Client: The target is a domain of unknown function (DUF) protein from Eubacteriales, based on an E. rectale gene description.

Target sequence: MLTDRFIKNIEDQIEEAQVKLGYADESVRLYYPLASLEDILDEKFEDNEDCIKSLLSNEEIINSELGNMEFNNHGRNIEVVISPVGVKYVYENKKPSDFLVEFIGTFASNHHLKIEEIKEVFSKYGEYKCEDVPADSGFKWALYFVDSEEDEYVYCINEEMGHTIYHRFTKNDYKKLLEA

Starting minibinder: MSALERMREEVRKFKEKAVELDAIEFFHALRELRKKISEIAEEGGIDLDDVFDRYSPVFNLNHPYPQRLRR

Predicted structure:
Amino acid sequence: MLTDRFIKNIEDQIEEAQVKLGYADESVRLYYPLASLEDILDEKFEDNEDCIKSLLSNEEIINSELGNMEFNNHGRNIEVVISPVGVKYVYENKKPSDFLVEFIGTFASNHHLKIEEIKEVFSKYGEYKCEDVPADSGFKWALYFVDSEEDEYVYCINEEMGHTIYHRFTKNDYKKLLEA
Amino acid sequence: MSALERMREEVRKFKEKAVELDAIEFFHALRELRKKISEIAEEGGIDLDDVFDRYSPVFNLNHPYPQRLRR
């Protein structure tokens, strides 16, 4: 079970929300489909309850800096509850990358970005690719860093009513988007 | 309801549904939310730039999305 990848994914989601919305002293809830957790953990489970039992018995999860986490069956998803202790830990100890701060700030300050402006942000921080995405996917472009261990996400870009929108996917979720 | 109240209701409905969605379903639901919010804004004479400023934190959400207990 790749518990470090799961903890990092949780921290990444809280971190991105804090860059967008600021810090708040309150619990955070994350809703993971079983398949998404299986991809992150690199392990198969019979069902949500089997996955939850494995997480609750894992020493790295129990002893993590995020504090005690709750894992609840929530229909098609597993609900992960991070207490205010863990939320504060991420705020105080996990500095977002300079890229992520600039990228989110760029989208927040200009709703009419051209793709060349987005490429320019990536180019400051490393080797990247920009791919056209099939028209029926709901996105026009996908951008990602080449062979980066720091940022393994895919940033999908669209224009809606003249406004630029992004969504950040894990590589596995991006592959699913392309196969749908 | 006013245009602003209608927009807030659509965001509330989205947040309730979002906890049941996988990553792809979530993206499509967000795309539909942005479309609905924009239609309400145009009907109400609200500038789309102001709408995108107000709702940018929701419109650019990722999956799994961090739902806070109180907002």
């Amino acid at each position: 079970m790749l518990t470090d990848r799961f903890i990092k994914n949780i921290e990444d989601q809280i971190e991105e929300a804090q860059v967008k919305l600021g810090y708040a002293d309150e619990s955070v809830r994350l809703y993971y489909p079983l398949a998404s957790l299986e991809d992150i953990l690199d392990e198969k489970f019979e069902d949500n309850e089997d996955c939850i039992k494995s997480l609750l018995s894992n020493e790295e999860i129990i002893n993590s800096e995020l504090g005690n986490m709750e894992f609840n069956n929530h229909g098609r998803n597993i609900e992960v509850v991070i207490s205010p202790v863990g939320v504060k830990y991420v705020y105080e100890n996990k500095k977002p990358s300079d890229f992520l701060v600039e990228f989110i700030g760029t989208f927040a300050s200009n709703h009419h970005l051209k793709i060349e402006e987005i490429k320019e942000v990536f180019s400051k921080y490393g080797e990247y690719k920009c791919e056209d995405v099939p028209a029926d996917s709901g996105f026009k472009w996908a951008l990602y860093f080449v062979d980066s261990e720091e940022d393994e996400y895919v940033y999908c870009i669209n224009e809606e009513m003249g406004h630029t929108i992004y969504h950040r996917f894990t590589k596995n979720d991006y592959k699913k988007l392309l196969e749908a | 309801m006013s245009a602003l109240e209608r927009m807030r209701e659509e965001v509330r409905k989205f947040k309730e549904k979002a906890v049941e969605l996988d990553a792809i379903e979530f993206f499509h639901a967000l795309r539909e939310l942005r479309k609905k919010i924009s239609e309400i804004a145009e009907e109400g004479g609200i500038d789309l730039d102001d709408v995108f400023d107000r709702y940018s934190p929701v419109f650019n959400l990722n999956h799994p999305y961090p739902q806070r207990l109180r907002r």

Consultant: All structures and outcomes here are computed predictions, untested by experiment.

Client: Any predicted binding penalty from D22I + A23D + F27H + R34E in the binder?

Consultant: Yes, a large one. The mutant cannot be placed reliably. In the starting baseline, binder Phe27 sits among target Gly138, Phe139, His167, Phe169 and Leu177. Binder Ala23 touches target Asp173, and binder Arg34 forms a salt bridge with target Glu160. Putting acids opposite those acids plausibly causes repulsion, though no substitution is isolated.

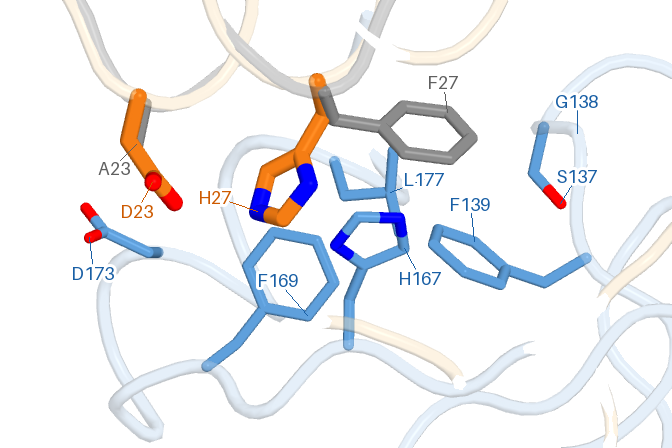
F27H and A23D, overlaid on the baseline pose near target Phe139, Phe169 and Asp173, with old side chains gray, new ones orange and target residues blue. The close-ups each come from a single predicted structure, whose polar contacts are dashed; some don't hold up in repeat predictions, and the text doesn't count them.

Client: Would E20L + F52H + P64Y + L69E lose grip in the model?

Consultant: Yes, its predicted grip loosens sharply, leaving no dependable pose. In the baseline, binder Phe52 lies against target His111, His163 and Ile165, and binder Pro64 against target Gln13 and Tyr32. Losing a greasy ring and a loop-stiffening proline could both hurt.

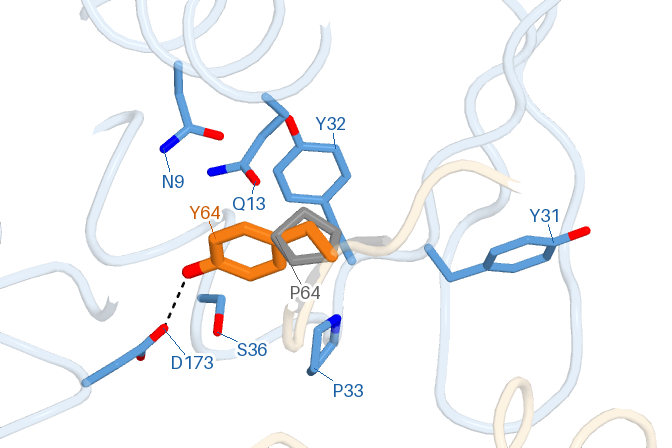
P64Y near target Gln13, Tyr32 and Pro33.

Client: True or false: with V19K + Y65T, predicted binding falls below the baseline.

Consultant: False; it is predicted to bind far better, and becomes the baseline. Lys19, in the binder's first helix, keeps valine's contacts with target Tyr31, His74 and Asn77. Loop residue Thr65, like the tyrosine, only grazes the target. However, binder Pro64 now reaches target Leu30, and binder Pro66 reaches target Gln13 and Ile14. The loop may seat better, but neither substitution can take sole credit.

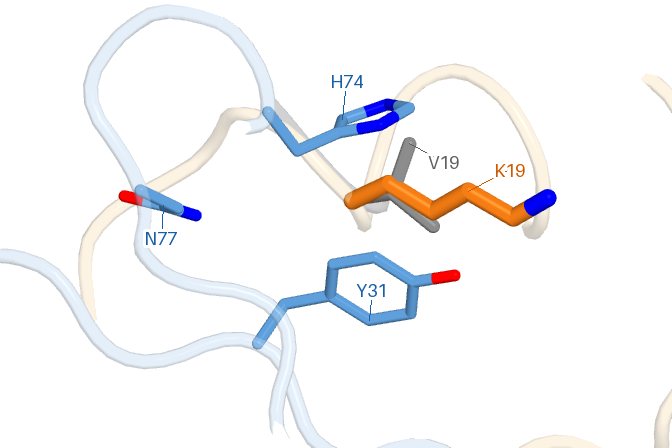
V19K beside target Tyr31, His74 and Asn77.

Client: Is it correct that R31Q + D49E outperforms the baseline in predicted binding?

Consultant: Correct; it comes out ahead and is carried forward. Glu49, in the binder's third helix, keeps aspartate's hydrogen bonds to target His112 and His163, perhaps at a more comfortable reach. Binder Gln31 remains peripheral, while binder Phe27 picks up contact with target His167. These modest changes don't clearly explain the gain.

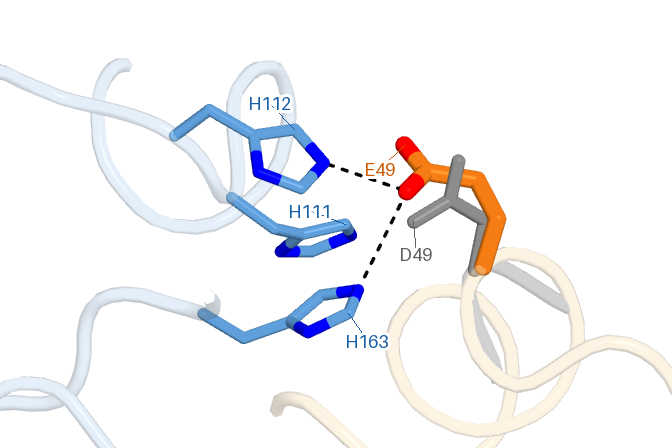
D49E beside target His111, His112 and His163.

Client: Should I expect K19I + N62S to leave binding intact, or change it?

Consultant: Expect it roughly intact, so the baseline stays. Binder Ile19 makes the same contacts as lysine. Binder Ser62 keeps the hydrogen bond to target Glu16 but loses target Arg168. A new salt bridge from binder Asp22 to target Arg76 may help compensate.

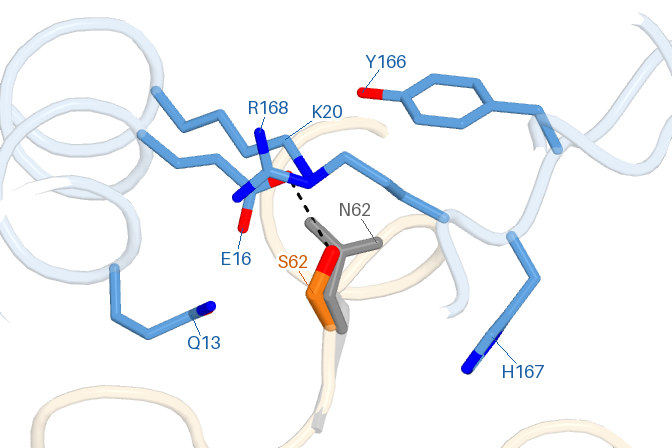
N62S near target Glu16 and Arg168.

Client: In the model, does L30G + D53L + L61E + L69F tighten or loosen the complex?

Consultant: It loosens the modelled complex. Binder Leu53 lacks the polar group to replace aspartate's side-chain hydrogen bond to target His111, and binder Glu61 loses the backbone bond to target His167. Binder Gly30 and Phe69 make no lasting contact. Glycine may also destabilize the second helix, where binder Phe27 loses target Phe169 and Leu177.

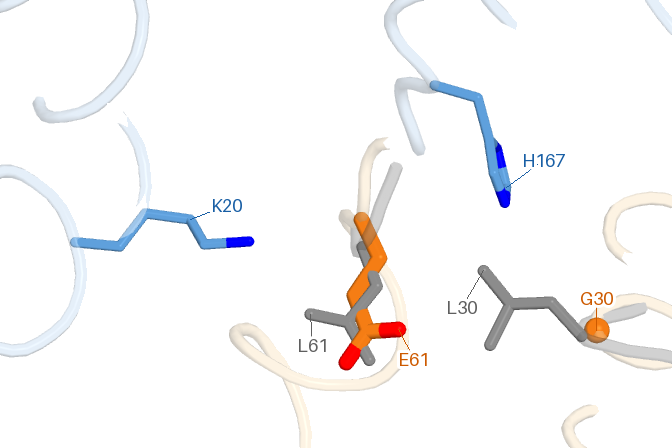
L61E and L30G near target Lys20 and His167.

Client: Does K19T + F27H + D53R + N62S carry a predicted binding penalty?

Consultant: Yes, a heavy one. Binder His27 hydrogen-bonds to target His167 but gives up target Gly138 and Leu177. Binder Thr19 loses target His74, binder Arg53 leaves target His111, and binder Ser62 loses its hydrogen bonds. With losses so scattered, the cause stays unresolved.

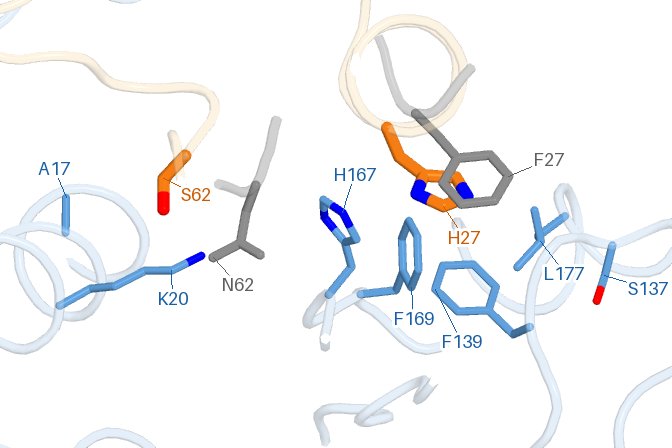
F27H and N62S with target Lys20, Phe139, His167 and Phe169.

Client: If F26K + Q31E + L48V + F52M were made, would its predicted grip slip?

Consultant: Yes, badly; the model finds no convincing complex. The baseline rests binder Phe26 against target His167 and binder Phe52 against target His111 and His163. Flexible chains may be poor replacements for flat rings against histidines, and binder Glu31 could repel target Glu160.

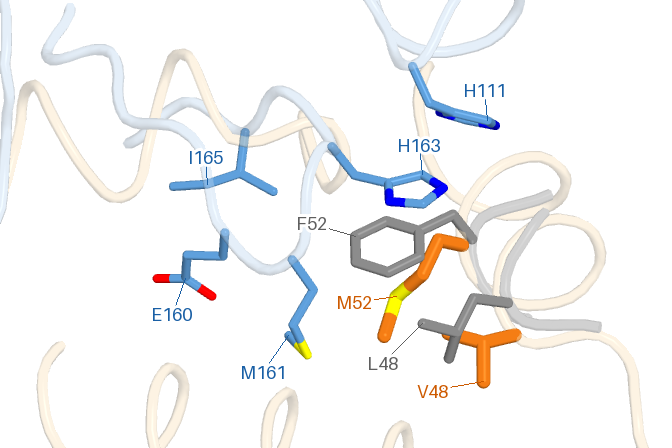
F52M and L48V, overlaid on the baseline pose near target His111, Met161 and His163.

Client: True or false: F27H + P66I no longer matches the baseline's predicted binding.

Consultant: True, it is predicted to bind far less well. Binder Pro66 nestles among target Gln13, Ile14, Ala17, Val28 and Leu30, whereas isoleucine reaches only target Tyr31, suggesting a displaced loop. Binder His27 bonds to the backbone of target Ser137 but loses target His167, Phe169 and Leu177. Either change could contribute.

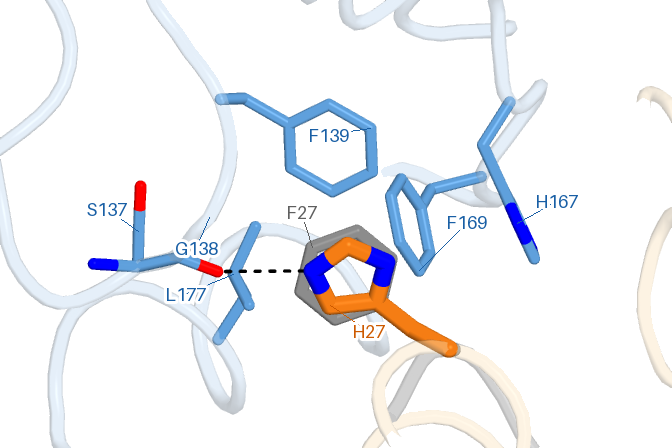
F27H near target Ser137, Phe139 and Phe169.

Client: Is it correct to say I24V + F26L + F27R + L61V beats the baseline in modelled binding?

Consultant: Incorrect; it falls far short, with no trustworthy placement. In the baseline's second helix, Ile24 touches target Lys176 and Leu177, near binder Phe26 and Phe27. Shrinking this nonpolar cluster and inserting a charge plausibly spoils the fit.

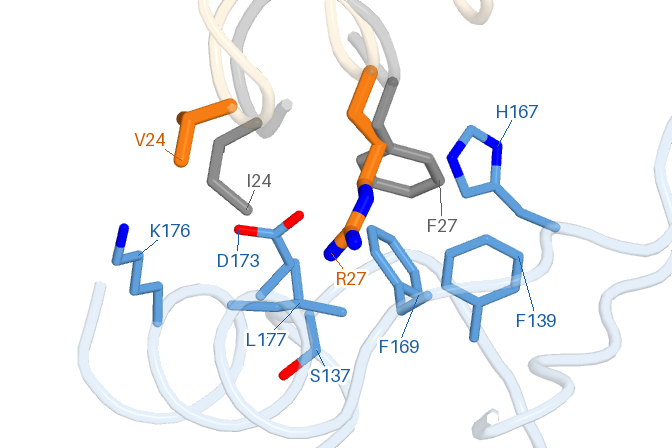
F27R and I24V, overlaid on the baseline pose near target Phe169, Lys176 and Leu177.

Client: Should I expect E49Q + L61A to preserve binding, or alter it?

Consultant: Expect a change, much for the worse; the pose becomes uncertain. Binder Glu49 hydrogen-bonds to target His112 and His163, and neutral glutamine may be a weaker partner. Binder Leu61 bonds to target His167 through its backbone, which alanine retains, although a smaller side chain could still unsettle the loop.

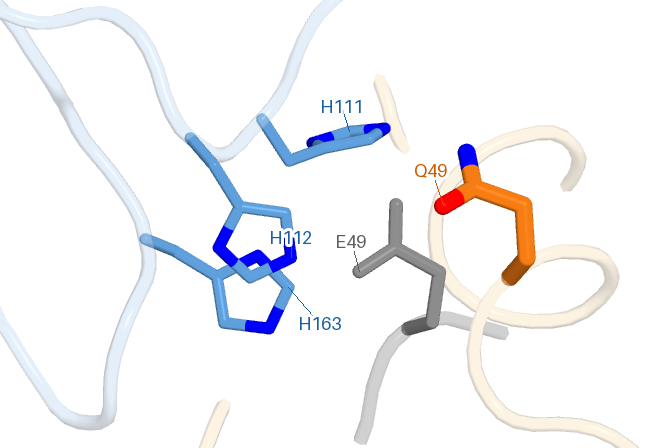
E49Q beside target His111, His112 and His163.

Client: Does F27H + K36R + L48Y + P66I tighten or loosen the modelled complex?

Consultant: It loosens it greatly in the prediction. Binder Tyr48 leans more firmly on target Met161 and His163 than leucine does, and binder position 36 stays out of contact. But binder Ile66 again abandons proline's niche, and binder His27 again loses target Phe169 and Leu177. The extra packing apparently cannot compensate.

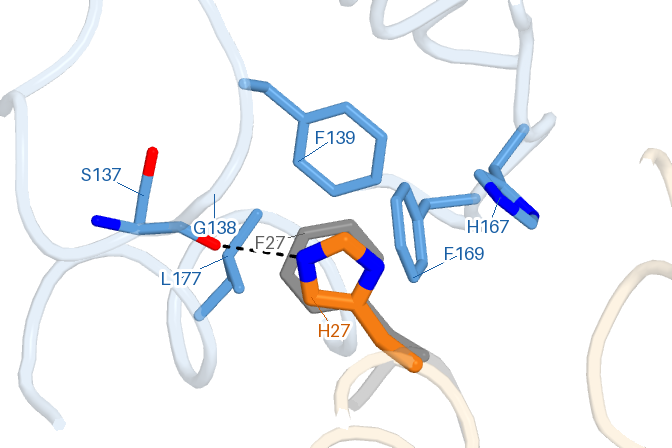
F27H with target Ser137, Gly138, Phe139 and Leu177.

Client: Any computed binding penalty from F27V + Q31Y + H63Q + R71H?

Consultant: Yes, a severe one, and no credible pose emerges. Valine is probably too short to cover binder Phe27's patch, and binder Gln63 replaces a ring resting on target Pro33. Binder positions 31 and 71 have little or no baseline contact, so their roles are unclear.

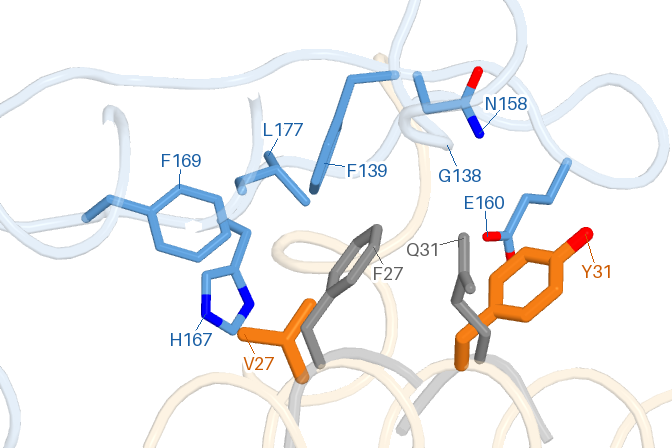
F27V and Q31Y, overlaid on the baseline pose near target Phe139, Glu160 and Phe169.

Client: Would F27H + H28R + L61S + L69V lose its predicted hold on the target?

Consultant: No, its predicted hold tightens, making it the new baseline. Binder His27 again trades nonpolar contacts for the backbone of target Ser137. Now, though, binder Arg28 bonds to the backbone of target Asp136 and Ser137, where histidine made no lasting contact. Binder Ser61 hydrogen-bonds to target His167 and pairs backbone to backbone with target Tyr166 and Arg168. Binder Val69, a residue suited to extended chains, pairs likewise with target Ser27. Since the other His27 mutants fare poorly, its companions may supply the gain.

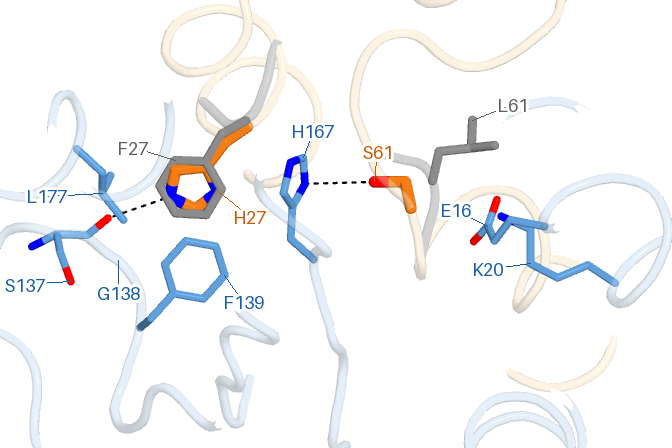
F27H and L61S with target Lys20, Ser137, Phe139 and His167.

Client: True or false: I24T + Q31E + P57A + R70P is predicted to bind less well than this baseline.

Consultant: True, far less well, without a reliable docking position. Threonine puts a polar group where binder Ile24 meets target Lys176 and Leu177. Alanine removes the ring that binder Pro57 rests on target Leu21, and binder Glu31 again risks repelling target Glu160. Their shares cannot be separated.

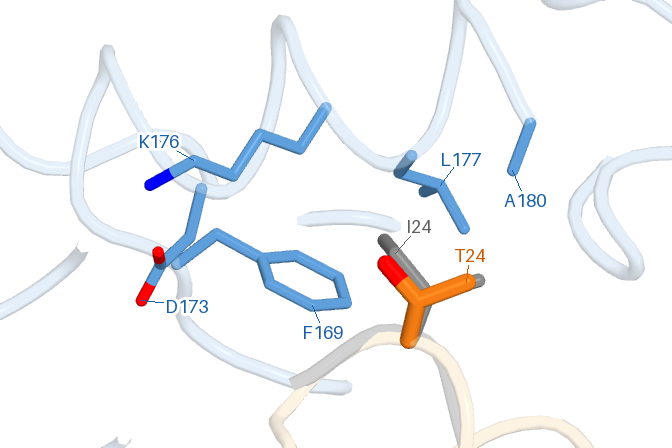
I24T near target Asp173, Lys176 and Leu177.

Client: Is it correct that F52L + R68Y outdoes the baseline in predicted binding?

Consultant: Incorrect; it underperforms widely, and its placement is doubtful. Binder Arg68 touches target Tyr23 and forms a salt bridge with target Glu26, which uncharged tyrosine cannot make. Binder Leu52 also lacks the aromatic face that meets target His111 and His163.

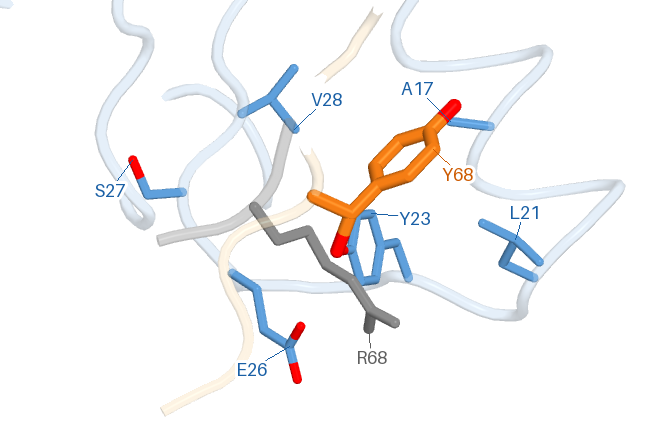
R68Y near target Tyr23 and Glu26.

Client: Should I expect binding to hold steady with K19T + R28Q, or shift?

Consultant: Expect a large shift for the worse. Binder Thr19 keeps lysine's contacts and adds a hydrogen bond to target His74. Binder Gln28, shorter and uncharged, loses arginine's hold on target Asp136 and Ser137. That seems the likelier cause, although both Thr19 mutants do poorly.

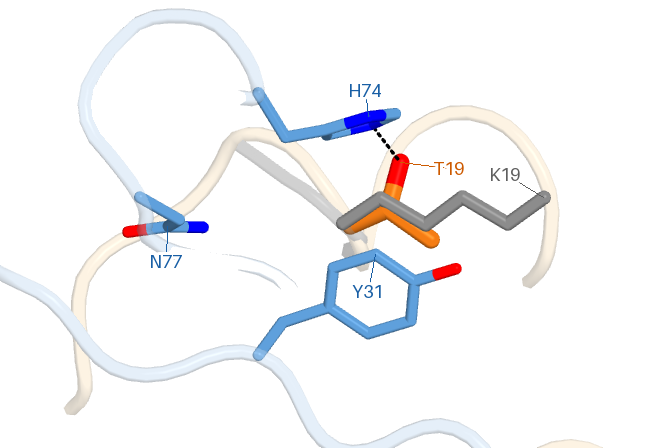
K19T beside target Tyr31, His74 and Asn77.

Client: In the model, is the complex tighter or looser with N60I + N62D?

Consultant: Much looser, with no well-defined predicted pose. Binder Asn60 hydrogen-bonds to the backbone of target Tyr166, which isoleucine's side chain cannot do. Binder Asn62 bonds to target Gln13 and Arg168; aspartate might suit the arginine but could be repelled by nearby target Glu16.

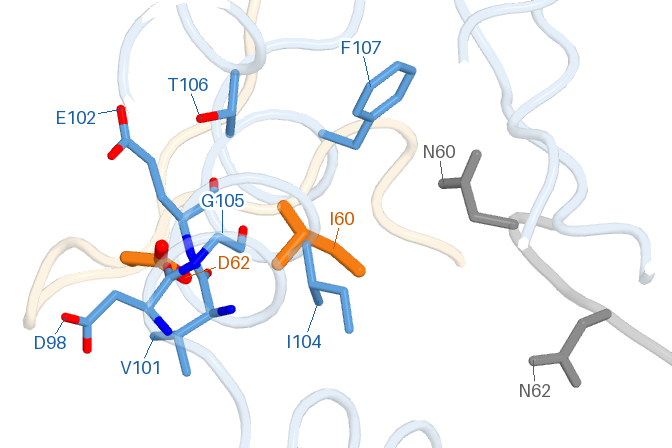
N60I and N62D, overlaid on the baseline pose, with target Asp98, Phe99, Glu102 and Phe107 drawn.

Client: Which design comes out best overall?

Consultant: The one carrying V19K + F27H + H28R + Q31 in place of arginine, together with D49E + L61S + Y65T + L69V. It is predicted to bind far better than the start, with a confidently modelled interface.

Final sequence: MSALERMREEVRKFKEKAKELDAIEFHRALQELRKKISEIAEEGGIDLEDVFDRYSPVFNSNHPTPQRVRR

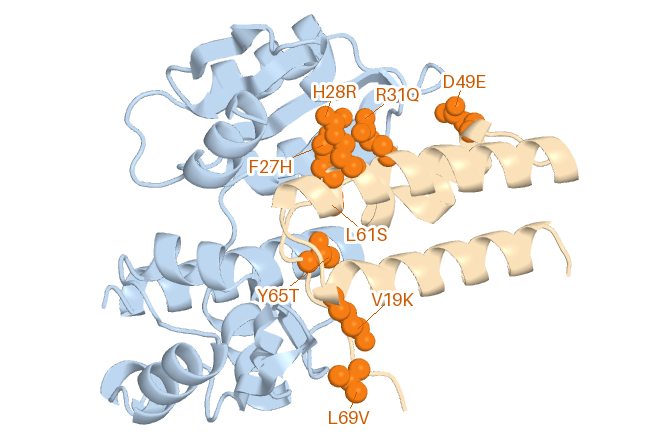
The whole final complex, with the target pale blue, the binder pale orange and side chains that differ from the start as orange spheres.

Client: What does this target want from a binder?

Consultant: The predictions favor a closely fitted loop and tail, supported by the helices, though every lesson comes from combined substitutions. In the binder's loop, they favor Asn60 and Ser61 hydrogen-bonding along target Tyr166 to Arg168, compact Pro64 and Pro66 near target Gln13 and Leu30, positive Arg68 opposite target Glu26, and Val69 pairing with target Ser27.

The binder's second helix suits nonpolar Ile24 against target Leu177, aromatic Phe26 against target His167, long positive Arg28 reaching the backbone of target Asp136 and Ser137, and Arg34 opposite target Glu160. Binder position 27 takes phenylalanine, or histidine in the company of Arg28, Ser61 and Val69. The third helix suits acidic Glu49 and Asp53 flanking aromatic Phe52, facing target His111, His112 and His163.

The predictions argue against placing acids opposite target Glu160 or Asp173, replacing the interface prolines, giving up the binder's rings at 26 and 52, or neutralizing its charges at 28, 49, 53 and 68.